Mutations at the interface between an antibody Fv and a DUF3022 domain-containing protein

A tryptophan on a strand is the most distinctive residue of this site on the target, a DUF3022 domain-containing protein. The rest of the site includes helices and loops that mix acidic and nonpolar side chains. All structures and outcomes here are computed predictions, and no binding has been measured.

Target sequence: MDDYQYDCASAEFGELARVICDLFPEQTRFAERADEAGRLLSVHWLAMRFGATPRKTTLDVRFTSAALRRYLALKPMQRARSHAVLRAYVEATLGSLEERHAAGETVPRETTLELGDEFA

Starting Fv: VH: EVQLVESGGGLVQPGGSLKLSCAASGFDFSDYRMNWVRQAPGKGLEWVARIRMKSYFFDTYYADSVKDRFTISRDDSKNTAYLQMNNLKTEDTAVYYCARTPPRYSRGFEYWGQGTLVTVSS VL: QTVVTQEPSLTVSPGGTVTLTCGSSTGAVTFLTTLNWVQQKPGQAPRGLIGSTDDKVSGTPARFSGSLLGGKAALTLSGVQPEDEAEYYCLLSRRRSFVFGGGTKLTVL

Folding the sequences together gives this model.
């Protein structure tokens, strides 16, 4: 939250961003987006890479329509389990990519993580 | 012109306390994160503490070496950041710099003050 | 406890090229690491050179560039000038852990 940029129209997506923000570099940008596939939290930062200047890198966190609907129907005090699931999945995704990067692999410019019934 | 001026350094005995000030001018102080960084004589730089803007509830961060002894604060009406140092030890002897970090992306520790010397000696 | 390691000293001739490195004891510098470079000339306060990995602070000469090299952060100086003689510090941060390296003393001879 503190060293990050938020472009989230809804309070709920702003809170989802704050759940995971410290897993990303300072000045990472979080945006609520919607497209034909639904709503997602888009996460952008400037990432170091081997032998080249840093590049904008994106993690899109997509929610299935059913899971997002169930989450939005929860009262704020009831959302802790969903937040823990979001954080765990993002942490695992970033951890896997970081291990591959440290081993010399190129990190993809875009990564998508989809959350369904496990989220809500 | 961006200026950061540290003050409040001096000689203090082990176990003593000091409060440092960092007076800022030439920019909108309330928009910036503020940091303290110290440098022991003949040694390298050590980050000490950071305080955020009011919009982030003035959240603070500390290096492990000073946690629970030092407190960073700010008064935006006076364009001043502070470092309250308690239970000082000889290893806290250093020049203390303040530095701003921009509210937005990519500029890092852009501007620094000239520093204030703290000497902890019996 | 994280230790950030830099070469203690390096020497380069005027006009030459030198690369300073910055590594972490807890693992490789990765796409999740934030990097800053700071210059300190003798008897002076530090000044920022590069923030957020490769973005230059205003007034930083074009000859300075930041990158990732072999699991470490790197600062490359191309066409080194005598005024570049200074001590150079990296600051690595990840998950709000902020650690300076020990500094590299660059001598221009």
């Amino acid at each position: 939250m503190d060293d990050y940029q938020y472009d989230c129209a809804s309070a709920e997506f702003g809170e989802l961003a704050r759940v995971i923000c410290d897993l990303f570099p300072e000045q990472t940008r979080f945006a609520e987006r919607a497209d034909e596939a639904g709503r997602l939290l888009s996460v952008h930062w400037l990432a170091m890479r081997f032998g080249a200047t840093p590049r904008k890198t994106t993690l899109d966190v997509r929610f299935t329509s059913a899971a997002l609907r169930r989450y939005l129907a929860l009262k704020p005090m009831q959302r802790a389990r969903s937040h823990a699931v979001l954080r765990a999945y993002v942490e695992a995704t970033l951890g896997s990519l970081e291990e591959r990067h440290a081993a010399g692999e190129t990190v993809p410019r875009e990564t998508t993580l989809e959350l369904g019934d496990e989220f809500a | 012109e961006v200026q950061l001026v540290e003050s409040g350094g001096g000689l203090v005995q082990p176990g003593g306390s000091l409060k440092l000030s960092c007076a800022a001018s030439g920019f909108d102080f309330s928009d910036y994160r503020m940091n303290w960084v110290r440098q022991a004589p003949g040694k390298g730089l050590e980050w000490v503490a950071r305080i955020r803007m009011k919009s982030y509830f003035f959240d603070t961060y500390y290096a492990d070496s000073v946690k629970d002894r030092f407190t960073i604060s700010r008064d935006d009406s006076k364009n001043t950041a502070y470092l309250q140092m308690n239970n000082l030890k000889t290893e806290d002897t250093a020049v203390y710099y303040c530095a701003r970090t921009p509210p937005r992306y990519s500029r890092g520790f852009e501007y620094w003050g000239q520093g204030t010397l703290v000497t902890v000696s019996s | 406890q994280t230790v950030v390691t830099q070469e203690p000293s390096l020497t380069v001739s005027p006009g030459g090229t030198v690369t300073l490195t910055c590594g972490s004891s807890t693992g490789a510098v990765t796409f999740l690491t934030t990097l800053n470079w700071v210059q300190q000339k003798p008897g002076q306060a530090p000044r920022g050179l590069i923030g957020s990995t490769d973005d230059k602070v205003s007034g930083t000469p074009a000859r300075f560039s930041g990158s990732l090299l072999g699991g470490k952060a790197a600062l490359t100086l191309s066409g080194v000038q005598p005024e570049d003689e200074a001590e150079y510090y990296c600051l690595l941060s990840r998950r709000r852990s902020f650690v300076f390296g020990g500094g590299t003393k660059l001598t221009v001879l």

Numbering runs sequentially along each chain and follows no antibody scheme. Binder residues are marked VH or VL, and unmarked residues belong to the target. Each mutant is made from the best design so far and compared with it.

Predicted binding after mutating VL threonine 34 to tyrosine, in CDR-L1, is weaker. The threonine only grazes Pro25 and Glu26 in a target loop. The tyrosine cannot be placed reliably, so its contacts offer no explanation.

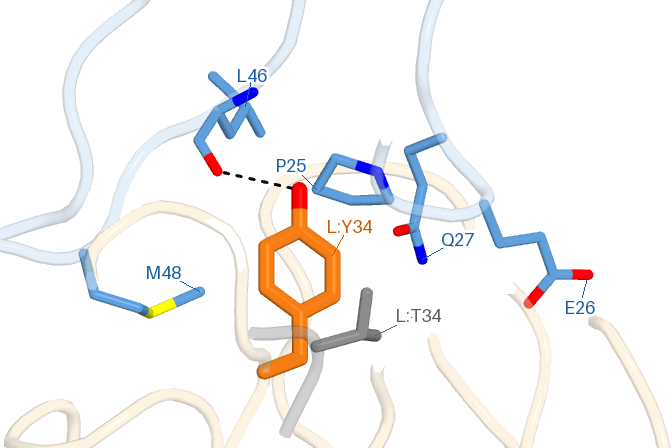
VL threonine 34 to tyrosine, with the old side chain in gray, the new one in orange and target residues including Pro25, Glu26 and Met48 in blue. In every panel, a dashed line is a polar contact in that particular model; the text follows the consensus of the predictions, so the two can differ.

The computed outcome of VL threonine 33 to tyrosine, also in CDR-L1, is a large improvement in engagement of the target. The threonine brushes Met48, while the longer tyrosine lightly reaches Pro25 and Glu98 as well, and neighboring VL Thr34 now packs against Pro25. The ring may fill spare space, though such faint contacts hardly explain the size of the gain. The mutation is carried forward.

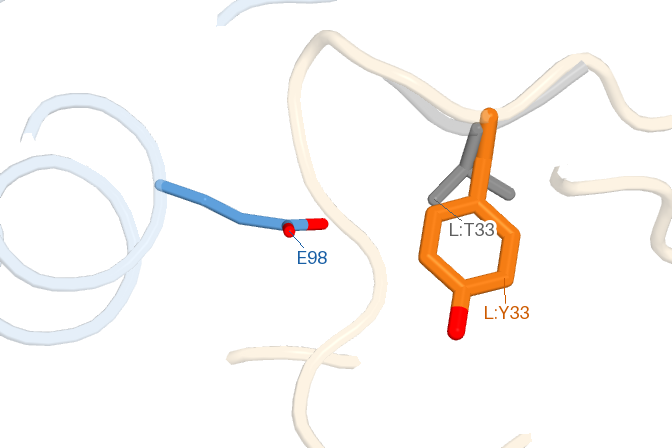
VL threonine 33 to tyrosine, shown with target Glu98.

VH tyrosine 105 to threonine, in CDR-H3, is likely an improvement, according to the prediction. The tyrosine lies against Gln27 and Leu46, whereas the threonine only skims Gln27. Elsewhere VL Ser52 gains packing with Met48, while VL Leu32, VL Thr34 and VL Asp54 lose theirs with Trp45, Pro25 and Pro54, respectively. The smaller residue may let the Fv settle differently, and it is kept.

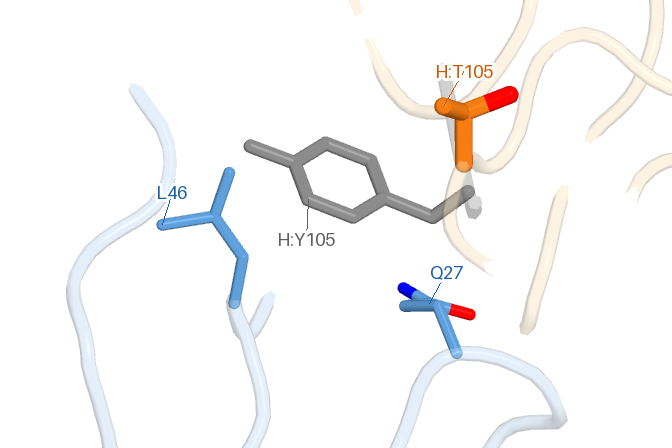
VH tyrosine 105 to threonine, shown with target Gln27 and Leu46.

With VL arginine 95 changed to lysine, in CDR-L3, the Fv is predicted to bind less tightly than the best design so far. Lysine preserves both the packing against Leu23 and the salt bridge to Glu91. The cost may be indirect, since the losses elsewhere include the backbone hydrogen bond from VL Phe31 to Trp45 and the salt bridge from VL Arg96 to Asp22.

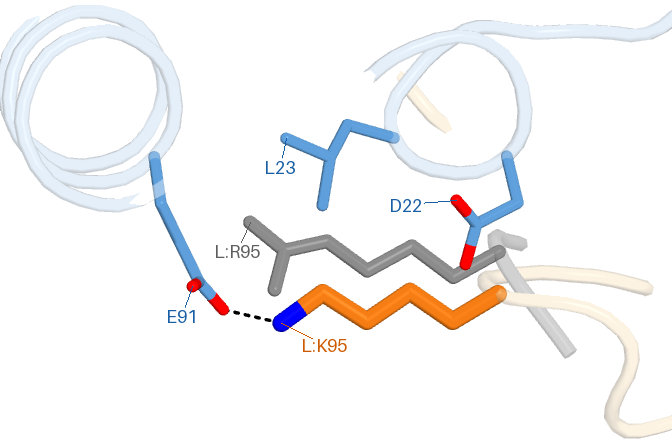
VL arginine 95 to lysine, shown with target Asp22, Leu23 and Glu91.

The model says that VL phenylalanine 31 to asparagine, in CDR-L1, greatly weakens the interface. The phenyl ring sits among Trp45, Ala47, Leu97, Glu98, His101 and Val107. Asparagine retains the backbone hydrogen bonds to Trp45 and His101 but gives up the packing with Trp45, Leu97 and Glu98. A small polar amide appears to be a poor filler for this largely nonpolar pocket.

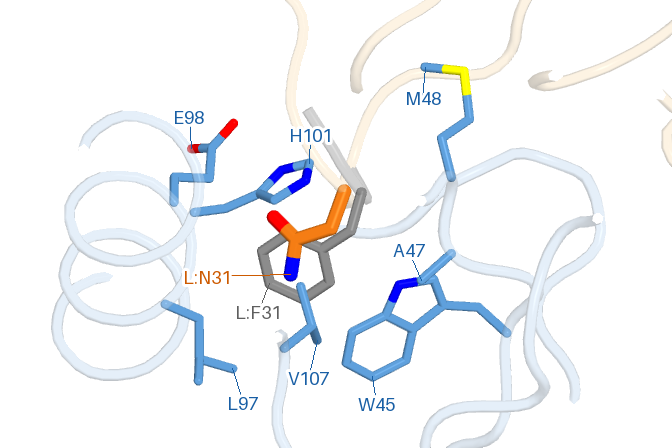
VL phenylalanine 31 to asparagine, shown with target Trp45, Leu97, Glu98 and His101.

Modelled binding after mutating VL arginine 95 to tyrosine is much weaker. The ring still rests on Leu23, but being neutral it cannot form the salt bridge to Glu91, and contacts shift in both binder chains. The lost charge probably contributes, and fitting a rigid ring in place of a flexible chain may add to the cost.

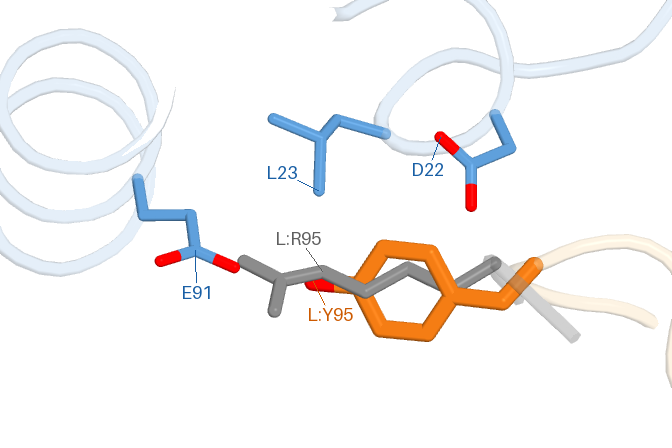
VL arginine 95 to tyrosine, shown with target Leu23 and Glu91.

The predicted result of VH arginine 33 to lysine, in CDR-H1, is a loss of engagement. Arginine packs against Glu26, pairs with its charge and hydrogen bonds to its backbone. Lysine keeps the salt bridge and adds another to Asp3, but loses the packing and the hydrogen bond. This suggests that the broad guanidinium group supplies more than charge.

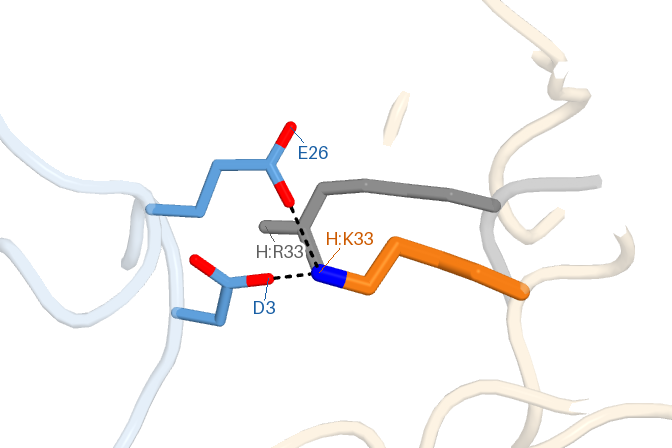
VH arginine 33 to lysine, shown with target Asp3 and Glu26.

VL arginine 96 to histidine, in CDR-L3, is expected to be a setback. The arginine forms a salt bridge with Asp22, although it also lies near the positive Arg87. Histidine, shorter and mostly neutral, merely packs against Asp22, so the ion pair seems to be worth more than relief from that repulsion.

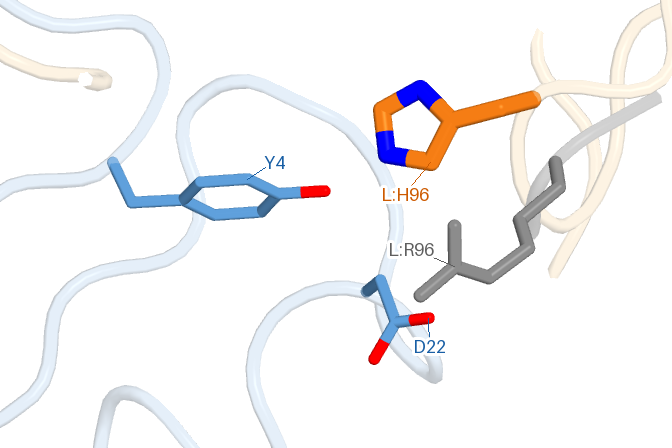
VL arginine 96 to histidine, shown with target Tyr4 and Asp22.

The mutant carrying VL arginine 94 to asparagine, in the same loop, is computed to bind far less tightly than the best design so far. The arginine makes a salt bridge to Glu98 on a target helix. The position of the asparagine is uncertain, but a neutral side chain cannot replace that pairing, which is the likely cause.

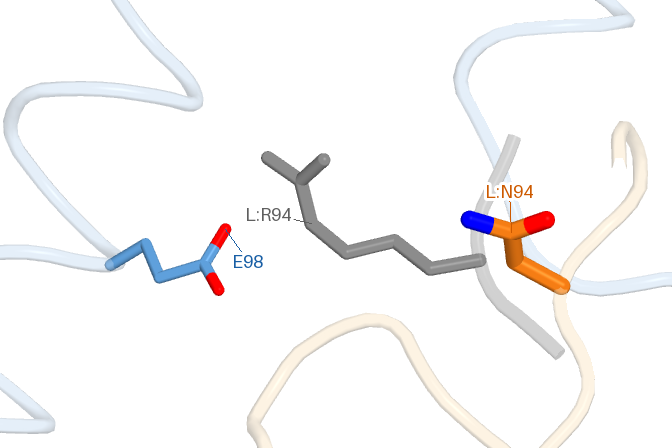
VL arginine 94 to asparagine, shown with target Glu98.

In the model, VL phenylalanine 31 to serine weakens the interface severely. Of the phenylalanine's contacts, only the packing with Ala47 and the backbone hydrogen bond to His101 survive, and VH Arg33 also loses its salt bridge to Glu26. Like asparagine, serine is presumably too small and polar for the pocket.

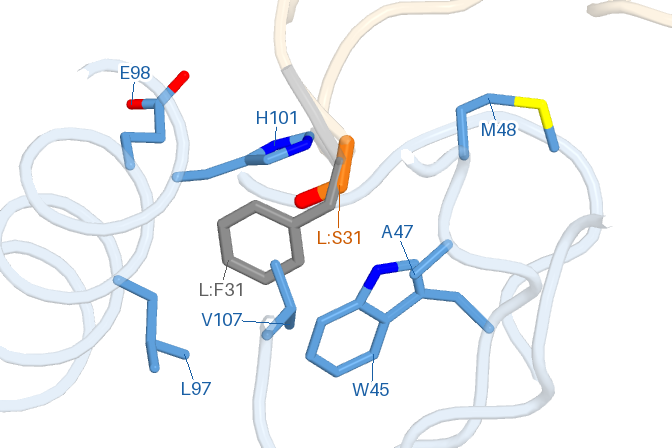
VL phenylalanine 31 to serine, shown with target Trp45, Ala47 and His101.

Binding after mutating VL threonine 30 to asparagine, in CDR-L1, is predicted to be much weaker. Both residues hydrogen bond to Glu98, but only threonine also packs against Glu98 and His101. Nearby, VL Ala28 loses its packing with Ala102. The branched shape of threonine, with its methyl group, apparently fits this helix in a way the amide does not.

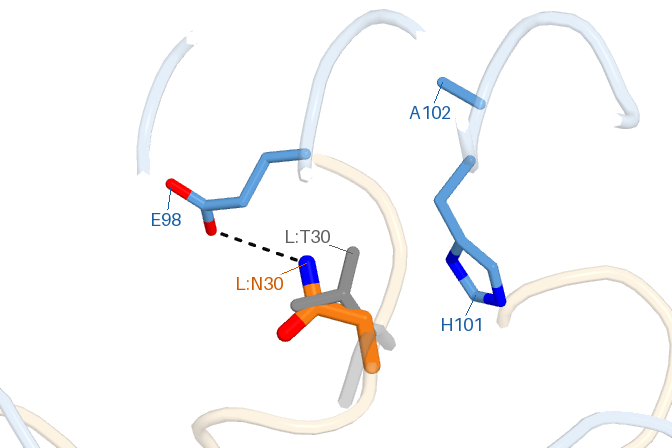
VL threonine 30 to asparagine, shown with target Glu98, His101 and Ala102.

The modelled outcome of VH tyrosine 56 to glutamate, in CDR-H2, is improved engagement. At this stage the tyrosine makes only glancing contact with Glu26 and Thr28, whereas the glutamate packs against Gln5. VL Phe98 takes over from VH Arg33 in packing against Glu26, and VL Arg96 is no longer close to Arg87. The glutamate forms no salt bridge, so the benefit may come from better seating. This mutation is carried forward.

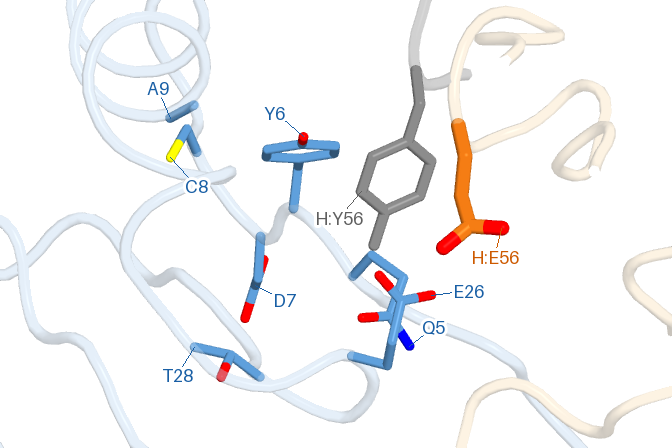
VH tyrosine 56 to glutamate, shown with target Gln5, Glu26 and Thr28.

With VL arginine 95 changed to glycine, the complex is predicted to be less tight than that of the best design so far. Removing the side chain ends a close approach to Arg87, but sacrifices the Leu23 packing and the Glu91 salt bridge, leaving a faint touch on Asp22. The penalty is milder than with tyrosine, consistent with the ring bringing a cost of its own.

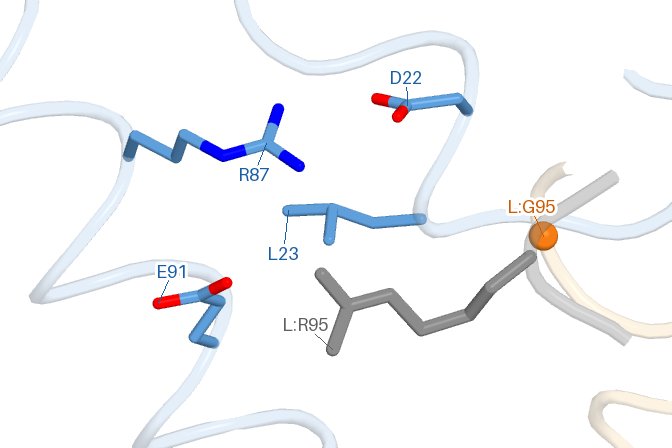
VL arginine 95 to glycine, shown with target Asp22, Leu23, Arg87 and Glu91.

The model says that VL phenylalanine 31 to leucine leaves the interface about as strong as before. Leucine no longer packs with Ala47 or Leu97, but holds on to Trp45, Glu98, His101 and Val107 and keeps the backbone hydrogen bonds. The pocket therefore seems to need nonpolar bulk more than aromaticity. With no gain, the phenylalanine stays.

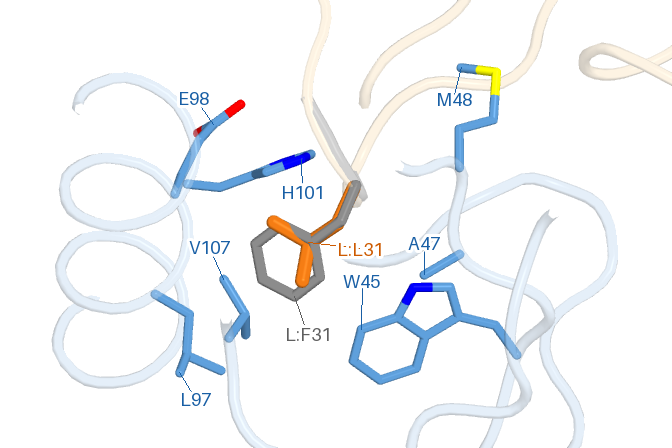
VL phenylalanine 31 to leucine, shown with target Trp45, Glu98, His101 and Val107.

Computed binding after mutating VH phenylalanine 57 to glutamate, in CDR-H2, is about the same. The ring lies against Tyr6 and Arg18. Glutamate gives up Tyr6 but still packs with Arg18 and adds a salt bridge to it. The exchange appears to be even, and the mutation is not adopted.

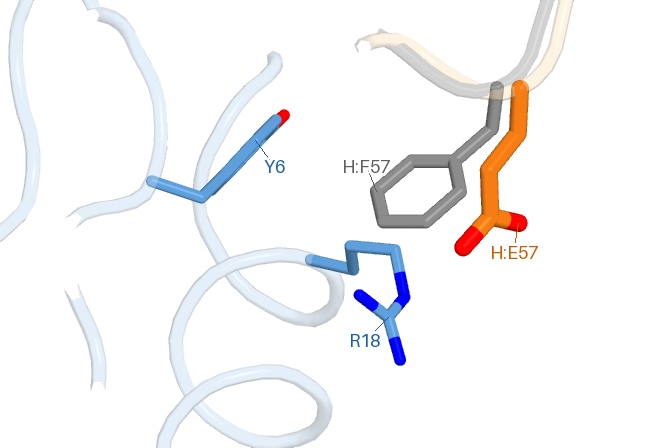
VH phenylalanine 57 to glutamate, shown with target Tyr6 and Arg18.

The predicted outcome of VL serine 52 to lysine, in CDR-L2, is a large loss of engagement. Serine fits against Met48, whereas lysine packs with Gln27 instead, and VH Arg33 loses its hydrogen bond to the Glu26 backbone. A long, charged side chain may be hard to accommodate here without disturbing its surroundings.

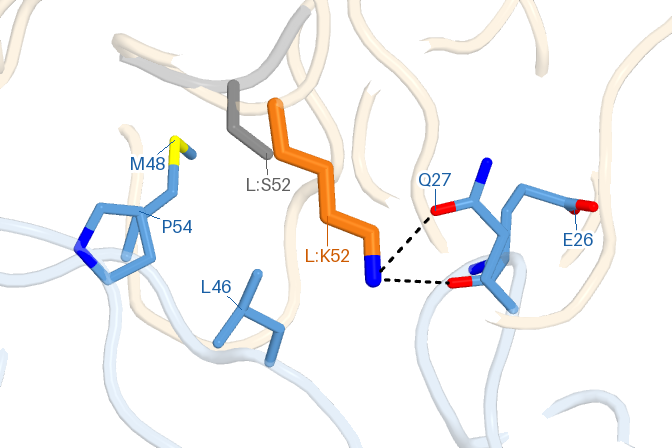
VL serine 52 to lysine, shown with target Glu26, Gln27 and Met48.

VL arginine 96 to tyrosine is predicted to be a setback. In the best design so far, this arginine hydrogen bonds to the Cys21 backbone, packs against Asp22 and forms a salt bridge with Glu26. Tyrosine retains only the packing. As with histidine, a ring seems unable to replace a positive charge on this acidic patch.

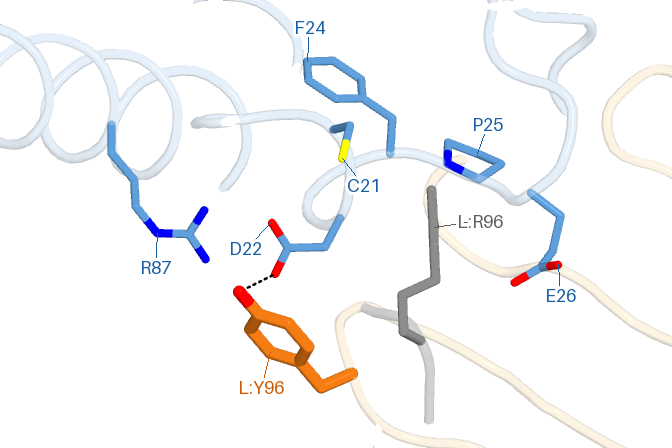
VL arginine 96 to tyrosine, shown with target Cys21, Asp22 and Glu26.

The best design overall combines VL threonine 33 to tyrosine, VH tyrosine 105 to threonine and VH tyrosine 56 to glutamate. It is predicted to bind far better than the starting Fv, and its interface is modelled with confidence.

Final Fv: VH: EVQLVESGGGLVQPGGSLKLSCAASGFDFSDYRMNWVRQAPGKGLEWVARIRMKSEFFDTYYADSVKDRFTISRDDSKNTAYLQMNNLKTEDTAVYYCARTPPRTSRGFEYWGQGTLVTVSS VL: QTVVTQEPSLTVSPGGTVTLTCGSSTGAVTFLYTLNWVQQKPGQAPRGLIGSTDDKVSGTPARFSGSLLGGKAALTLSGVQPEDEAEYYCLLSRRRSFVFGGGTKLTVL

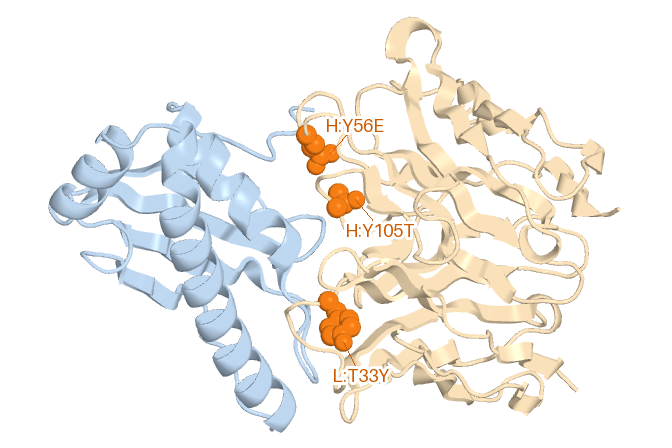
The final complex, with the target in pale blue, the binder in pale orange and the side chains that differ from the start as orange spheres.

The predictions favor a binder anchored by CDR-L1 and CDR-L3. They call for a bulky nonpolar residue, phenylalanine or leucine, at VL 31 beside Trp45, and threonine at VL 30 against Glu98 and His101. Arginine is preferred opposite the target's acidic residues: VL 94 at Glu98, VL 95 at Glu91, VL 96 at Asp22 and Glu26, and VH 33 at Glu26. Even lysine falls short at VL 95 and VH 33.

Around this core, the predictions favor tyrosine at VL 33, threonine at VH 105 and glutamate at VH 56, although the contacts explain these preferences only in part. VH 57 accepts either phenylalanine or glutamate against Arg18. The changes they disfavor are small polar residues at VL 31, asparagine at VL 30, replacement of those arginines, and larger side chains such as tyrosine at VL 34 or lysine at VL 52.